# Mutations in a nanobody against a phage gp6-like head-tail connector protein

The target was the phage gp6-like head-tail connector protein from Bacillota.

Target sequence: MIPMPELRTKLRKLLDEQIPAGGSDADTRFLDADIDELLNEATNIYEAAATGWTLKAAMLQRELGQVESYSVGQERYDMRKLQDMVNYALKMAETYSRMAASSMGSVILRIQPPEVL

Starting nanobody, numbered sequentially along the chain: QVQLVESGGALVQPGGSLRLSCAASGFTLGDLGPRWYRQAPGKEREWVAGMSPLRGSASYEDSVKGRFTISRDDARNTVYLQMNSLKPEDTAVYYCNVELISSYWGQGTQVTVSS

Here is the predicted structure of the unmutated complex.
């Protein structure tokens, strides 16, 4: 898709990466250039959203791995919160992948998670 | 523990070149979206350059396009900022950043461009 301001705003909303009031794209996980790259490589906005949520899941997994102990009290609560966020991101990626397929009809897409190709 | 450490800041003459490094530990940088920011005295911190988390594509703030190059060395888990044709307005503390749930920042490295 060709990136345009309206499409950037729409994709940020689908990714839950809206620019905060008084802020900039630098306050989000995706710069405007990153949003444009997602749109450029997608054939519809749901494909772009699915890819964006897959990337968010990978980012969260890295932070989860960094907090990897275990233990009791606050640390265990923080790990559960991060795990819930990973699971949510994966569910959103799956949901938008299905929406992308419905919008494209019979188009077969090769998703590029970091390890697949 | 995630840690980012910038280095390579120096005093340099206008028109000169400098390469900054950001060494990461505690996780692999290469397929995240690392970024460079800078903060000049009396100004707000501003974004300079970044690598996309999707393809590692480089992007730049308009005033540095064509002069600065962001790159990475996966074997060293390090991100670089090559700065050419330096101007006095490039004088700032330069920071490396990664945005996850938490914001991870280095301590910064001072670049001074002065005759």
């Amino acid at each position: 898709m060709i990136p345009m301001p309206e499409l950037r705003t729409k994709l940020r909303k689908l990714l839950d990466e809206q620019i905060p009031a008084g802020g900039s794209d630098a306050d989000t996980r995706f710069l405007d250039a990153d949003i444009d790259e997602l749109l450029n490589e997608a054939t519809n906005i749901y494909e772009a959203a699915a890819t964006g949520w897959t990337l968010k899941a990978a980012m969260l997994q890295r932070e989860l791995g960094q907090v990897e102990s275990y233990s009791v009290g606050q640390e265990r609560y923080d790990m559960r919160k991060l795990q819930d966020m990973v699971n949510y991101a994966l569910k959103m990626a799956e949901t938008y992948s299905r929406m992308a397929a419905s919008s494209m009809g019979s188009v077969i897409l090769r998703i590029q998670p970091p390890e697949v190709l | 523990q995630v840690q980012l450490v910038e280095s390579g800041g120096a005093l340099v003459q206008p028109g000169g070149s400098l390469r900054l490094s950001c060494a990461a530990s505690g996780f692999t940088l290469g397929d995240l979206g690392p970024r460079w920011y800078r903060q000049a005295p009396g100004k707000e911190r501003e974004w300079v350059a970044g690598m996309s988390p999707l393809r590692g594509s480089a992007s730049y703030e308009d005033s540095v396009k064509g002069r600065f190059t962001i790159s990475r060395d996966d074997a060293r888990n390090t991100v670089y900022l090559q700065m050419n044709s330096l101007k006095p307005e490039d004088t700032a503390v330069y920071y490396c950043n990664v945005e996850l749930i938490s914001s991870y920042w280095g301590q910064g490295t001072q670049v001074t461009v002065s005759s």

All structures and binding effects reported here were predicted; none were measured.

(1) P53I, in CDR2 of the starting nanobody, gave a predicted gain. Isoleucine kept the proline's contacts with target F30, D34 and M59, reached target L55, and added a backbone hydrogen bond to D34. Fuller coverage of this largely hydrophobic patch probably helped, as may the backbone NH that proline lacks. This mutant became the reference, the design on which further mutations were made and judged.

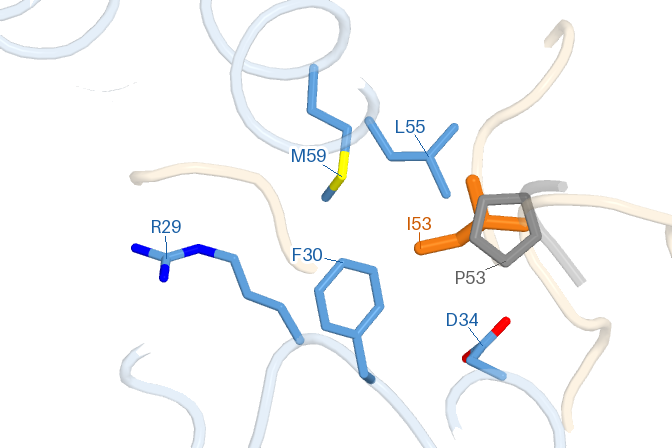
P53I with target R29, F30, D34, L55 and M59; close-ups show the old side chain in gray, the new one in orange and target residues in blue. Only one of the repeated predictions is pictured each time, with dashes for its possible hydrogen bonds; a bond that most other predictions lack is treated as absent in the text.

(2) G50F in CDR2 was predicted to weaken binding greatly. The glycine had only grazed target L31, and the mutant could not be placed reliably on the target. A phenyl ring may not fit there, although no contacts were available to confirm this.

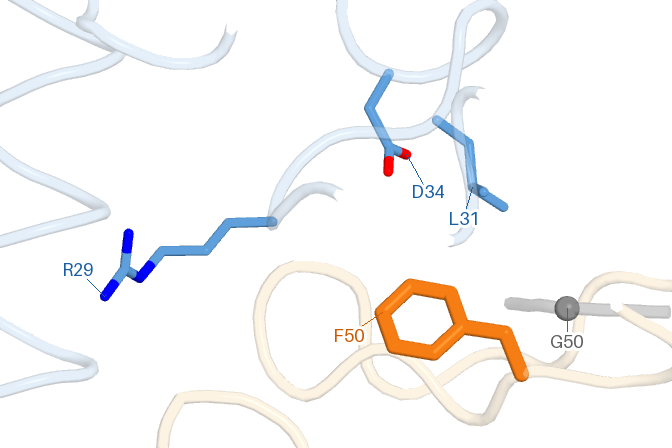
G50F with target R29, L31 and D34.

(3) The mutant combining R55L in CDR2 and I101V in CDR3 came out behind in the prediction. Leucine lay against target E37 and E41 but could not form arginine's salt bridge to E41, while valine preserved the isoleucine's contacts and added target L82. The missing charge was a possible cause, but the mutations were not separated.

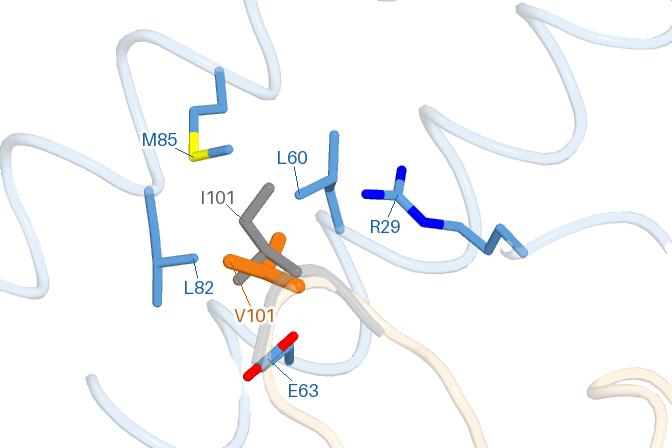
I101V with target L60, E63, L82 and M85.

(4) G50S in CDR2 with L100Q in CDR3 produced a large predicted loss. Serine, like glycine, scarcely met target L31. Glutamine gave up leucine's packing against target M59 and E63 and its backbone hydrogen bond to R29. Either that loosening or crowding at binder position 50 could have been responsible.

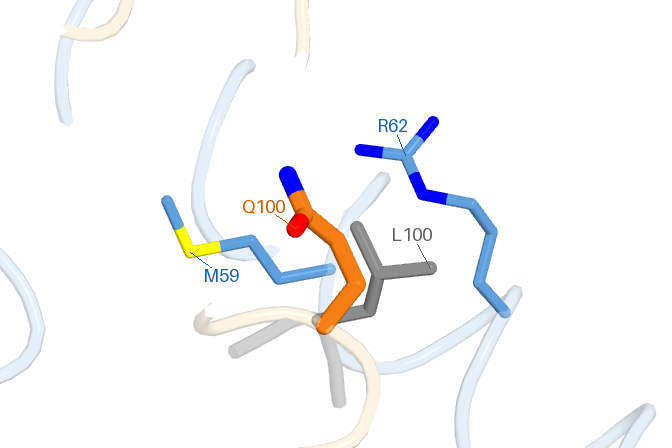
L100Q with target M59 and R62, the old binder overlaid on the new pose.

(5) With G26D in CDR1, predicted binding was essentially unchanged. Aspartate turned a marginal contact with target Q66 into packing and a backbone hydrogen bond. These additions brought no evident benefit, and the mutation was not kept.

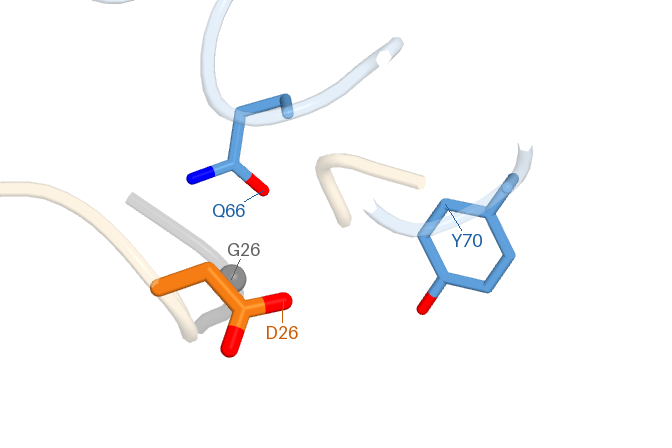
G26D with target Q66 and Y70, the old binder overlaid on the new pose.

(6) L100F in CDR3 came out far behind the reference in the prediction. Phenylalanine retained the backbone hydrogen bond to target R29 but packed against R62 instead of M59, and binder Y104 lost its packing with target E63. The rigid ring seemed to suit this site less well than the branched leucine.

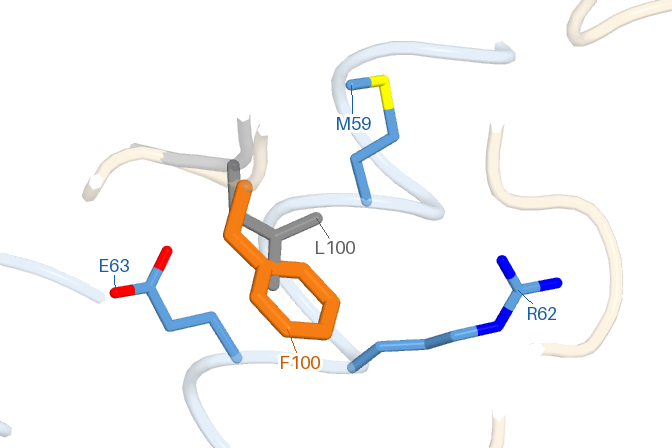
L100F with target M59, R62 and E63.

(7) S57T in CDR2 made no appreciable difference to predicted binding. Both side chains carry a hydroxyl, and both hydrogen-bonded to target E37, so the extra methyl group appeared to be tolerated. The reference kept serine.

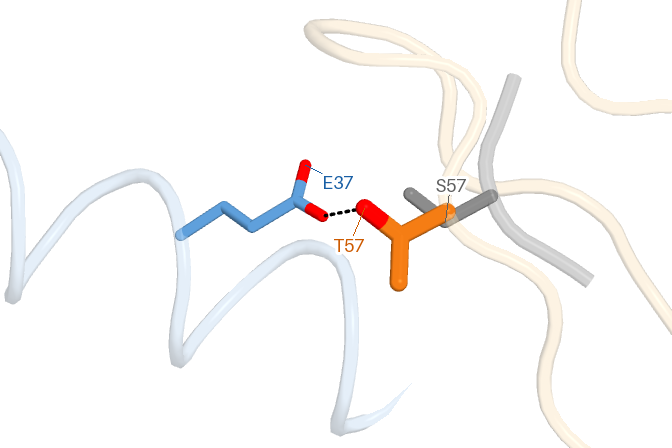
S57T with target E37.

(8) The CDR1 pair L29D and L32V came out about level in the prediction. Binder position 29 went from no stable contact to a glancing one with target R62, while the shorter valine gave up most of the leucine's packing against that arginine. Both effects may have been small, or they may have cancelled.

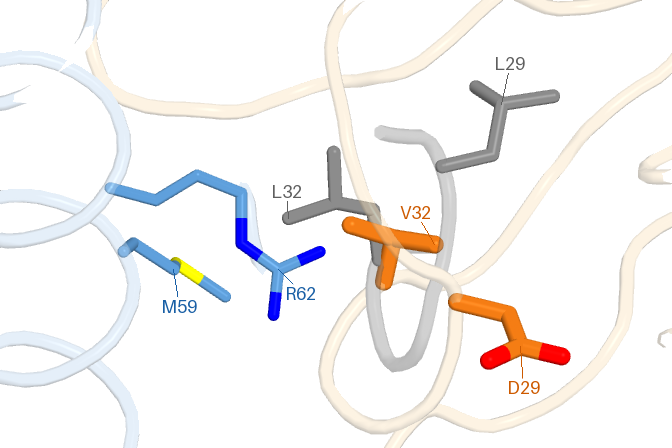
L29D and L32V with target M59 and R62.

(9) Predicted binding was sharply reduced by G50V in CDR2 together with I101L in CDR3. The isoleucine had rested against target L60, E63 and M85, but the mutant yielded no dependable complex for comparison. Every mutant replacing binder G50 had fared very poorly, suggesting little room beside target L31, although I101L could also have contributed.

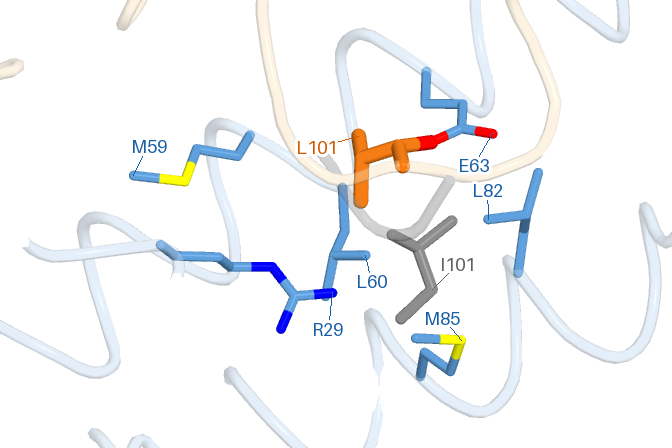
I101L with target L60, E63, L82 and M85.

(10) D31N in CDR1 left predicted binding about the same. Aspartate had only a marginal contact with target R62 in the reference, as did asparagine in the mutant, which may explain why removing the charge mattered little.

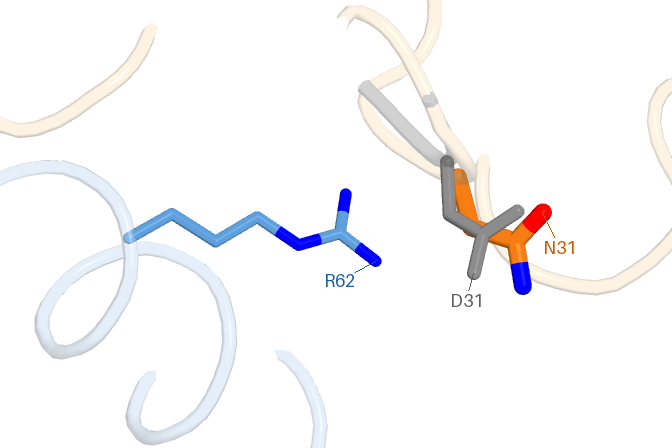
D31N with target R62.

(11) R35K in CDR1 caused a large predicted loss. Arginine had hydrogen-bonded to the backbone of target A26, T28 and R29 and lain against L31; lysine kept only the bonds to A26 and T28. Positive charge alone was apparently insufficient. Arginine's flat guanidinium group can span several backbone carbonyls, which probably suited this target loop better than a single amine.

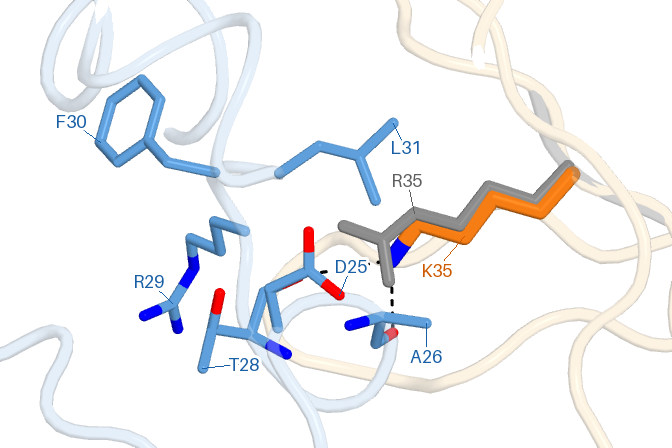
R35K with target A26, T28, R29 and L31.

(12) S52G in CDR2 was predicted to weaken binding. The serine's hydrogen bond to target E37 disappeared, leaving only faint contact with D34 and E37. Having no side chain may have cost both contact with the target helix and rigidity in the binder loop.

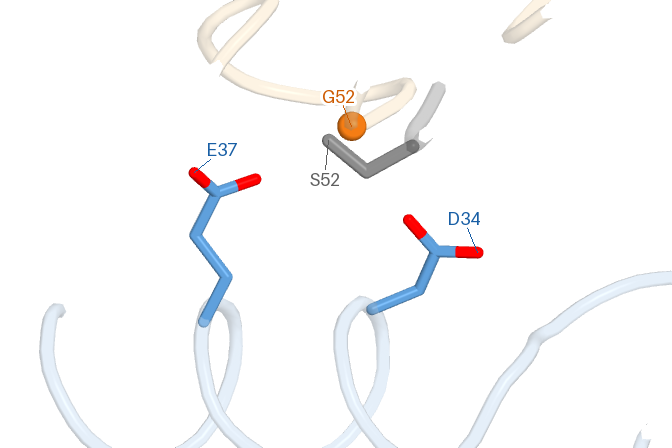
S52G with target D34 and E37.

(13) L54K in CDR2 combined with L100Y in CDR3 reduced predicted binding. Lysine replaced several loose contacts with a salt bridge to target E41, and tyrosine kept the contacts with target R29, M59 and E63. However, binder I101 and S102 lost their backbone hydrogen bonds to E63. The ring may have disturbed CDR3, though neither mutation was tested alone.

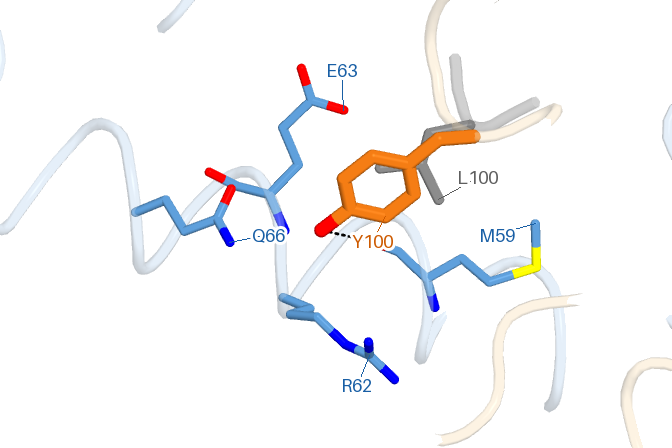
L100Y with target M59, R62, E63 and Q66.

(14) R55G in CDR2 led to a predicted loss. The backbone hydrogen bond to target E37 survived, but the packing against E37 and the salt bridge to E41 did not. The side chain thus seemed useful beside this acidic helix, whether through its bulk or its charge.

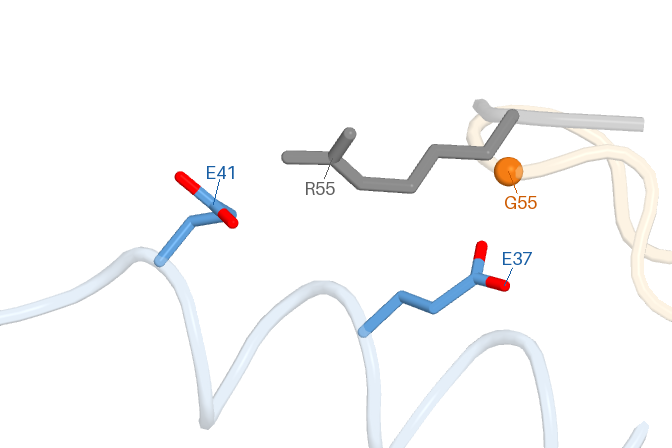
R55G with target E37 and E41.

(15) The CDR3 pair L100R and I101T came out ahead in the prediction. Arginine exchanged leucine's contacts with target R29 and M59 for a salt bridge to E63 and a hydrogen bond to Q66. Threonine lost target L60 but kept M85 and the backbone bond to E63, and made a further hydrogen bond to that glutamate. Polar partners plausibly suited E63 and Q66, although neither mutation could be credited individually. Both joined P53I in the reference.

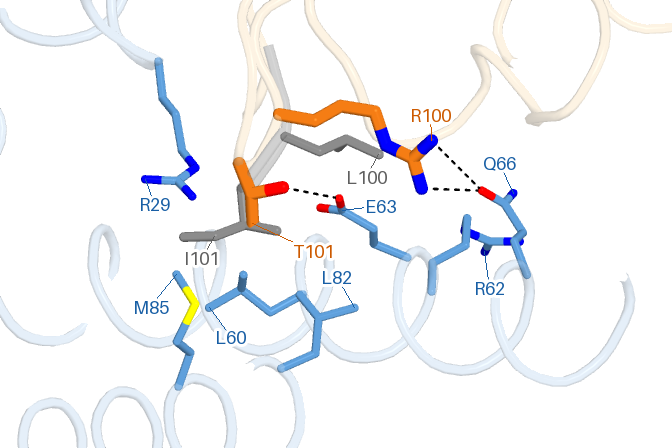
L100R and I101T with target R29, L60, E63, Q66 and M85.

(16) Predicted binding was improved by E99K in CDR3. Lysine kept the packing against target T28 and R29 and extended it to D27. Binder Y37 added hydrogen bonds to target D25 and the A26 backbone, and binder S103 also bonded to that backbone. Reversing the charge near this acidic loop probably helped, even though binder R35 lost its bond to A26 and binder R100 its salt bridge. E99K was carried into the reference.

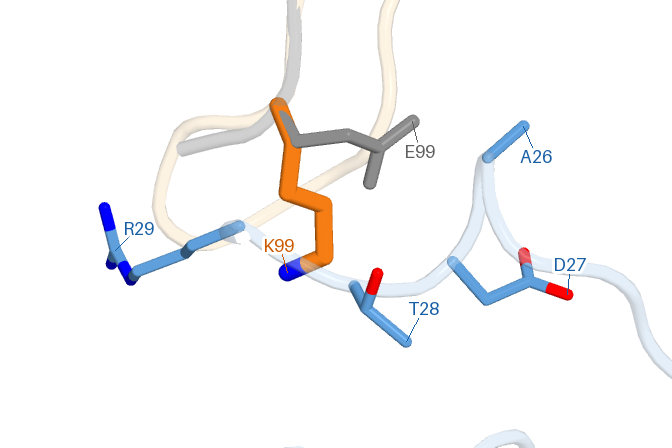
E99K with target A26, D27, T28 and R29.

(17) T101N in CDR3 fell behind in the prediction. Threonine had hydrogen-bonded to target E63 and touched M85, whereas asparagine held no lasting contact. The nanobody shifted on the target, and its Y37 let go of target D25 and A26. Polarity alone seemed inadequate here; threonine's branched shape and methyl group may also have mattered.

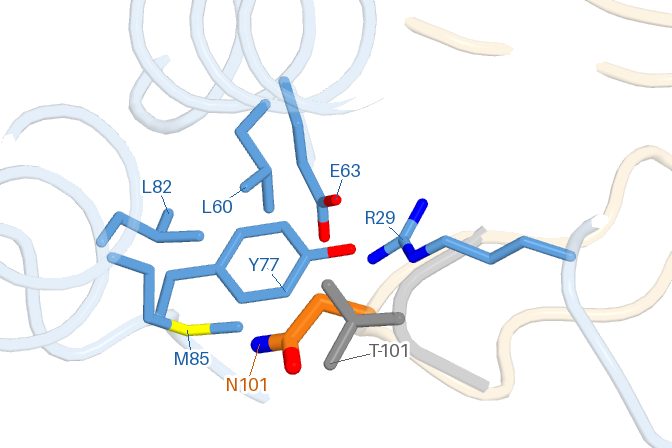
T101N with target L60, E63, L82 and M85.

(18) S52A and R55L, both in CDR2, left predicted binding roughly unchanged. Alanine traded the hydrogen bond to target E37 for packing against D34. Leucine lost the salt bridge but still lay against target E37 and E41, and binder I53 and L54 added packing. Close contact may have compensated for the missing polar bonds. Neither mutation was kept.

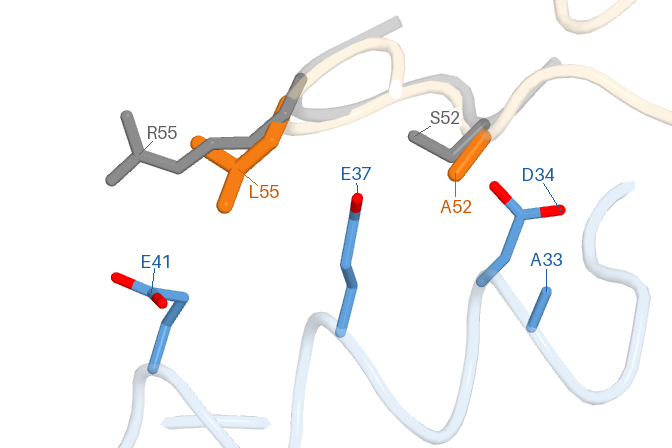
S52A and R55L with target A33, D34, E37 and E41.

The best design was mutant 16, carrying P53I, E99K, L100R and I101T. It came out far ahead of the starting nanobody in the prediction, and its interface was modelled with confidence.

Final sequence: QVQLVESGGALVQPGGSLRLSCAASGFTLGDLGPRWYRQAPGKEREWVAGMSILRGSASYEDSVKGRFTISRDDARNTVYLQMNSLKPEDTAVYYCNVKRTSSYWGQGTQVTVSS

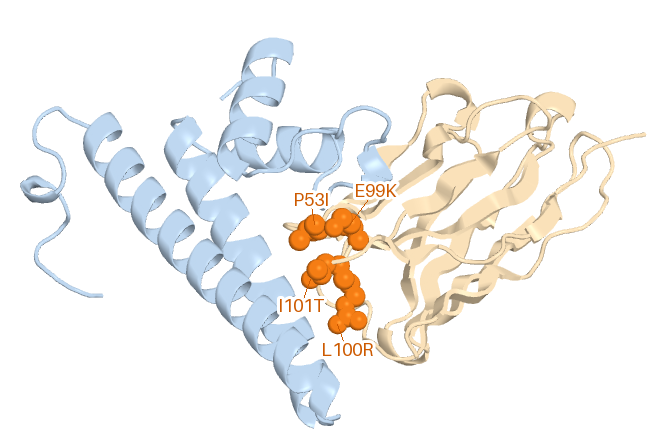
The final complex, with the target in pale blue, the binder in pale orange and side chains that differ from the start as orange spheres.

Overall, the predictions favored a binder that met the target's D25–L31 stretch with arginine at position 35 and lysine at 99, supported by framework Y37 and W47. At 53 they favored hydrophobic isoleucine against target F30, L55 and M59, and at 100 and 101 an arginine–threonine pair hydrogen-bonding to target Q66 and E63. Along target D34, E37 and E41, they favored a small side chain at binder position 52 and a long one at 55, with serine and arginine about equal to alanine and leucine as pairs; either serine or threonine served at 57. The changes tried at binder positions 26, 29, 31 and 32 mattered little. The predictions argued against replacing binder G50, and against lysine at 35, glycine at 52 or 55, an aromatic ring at 100 and asparagine at 101.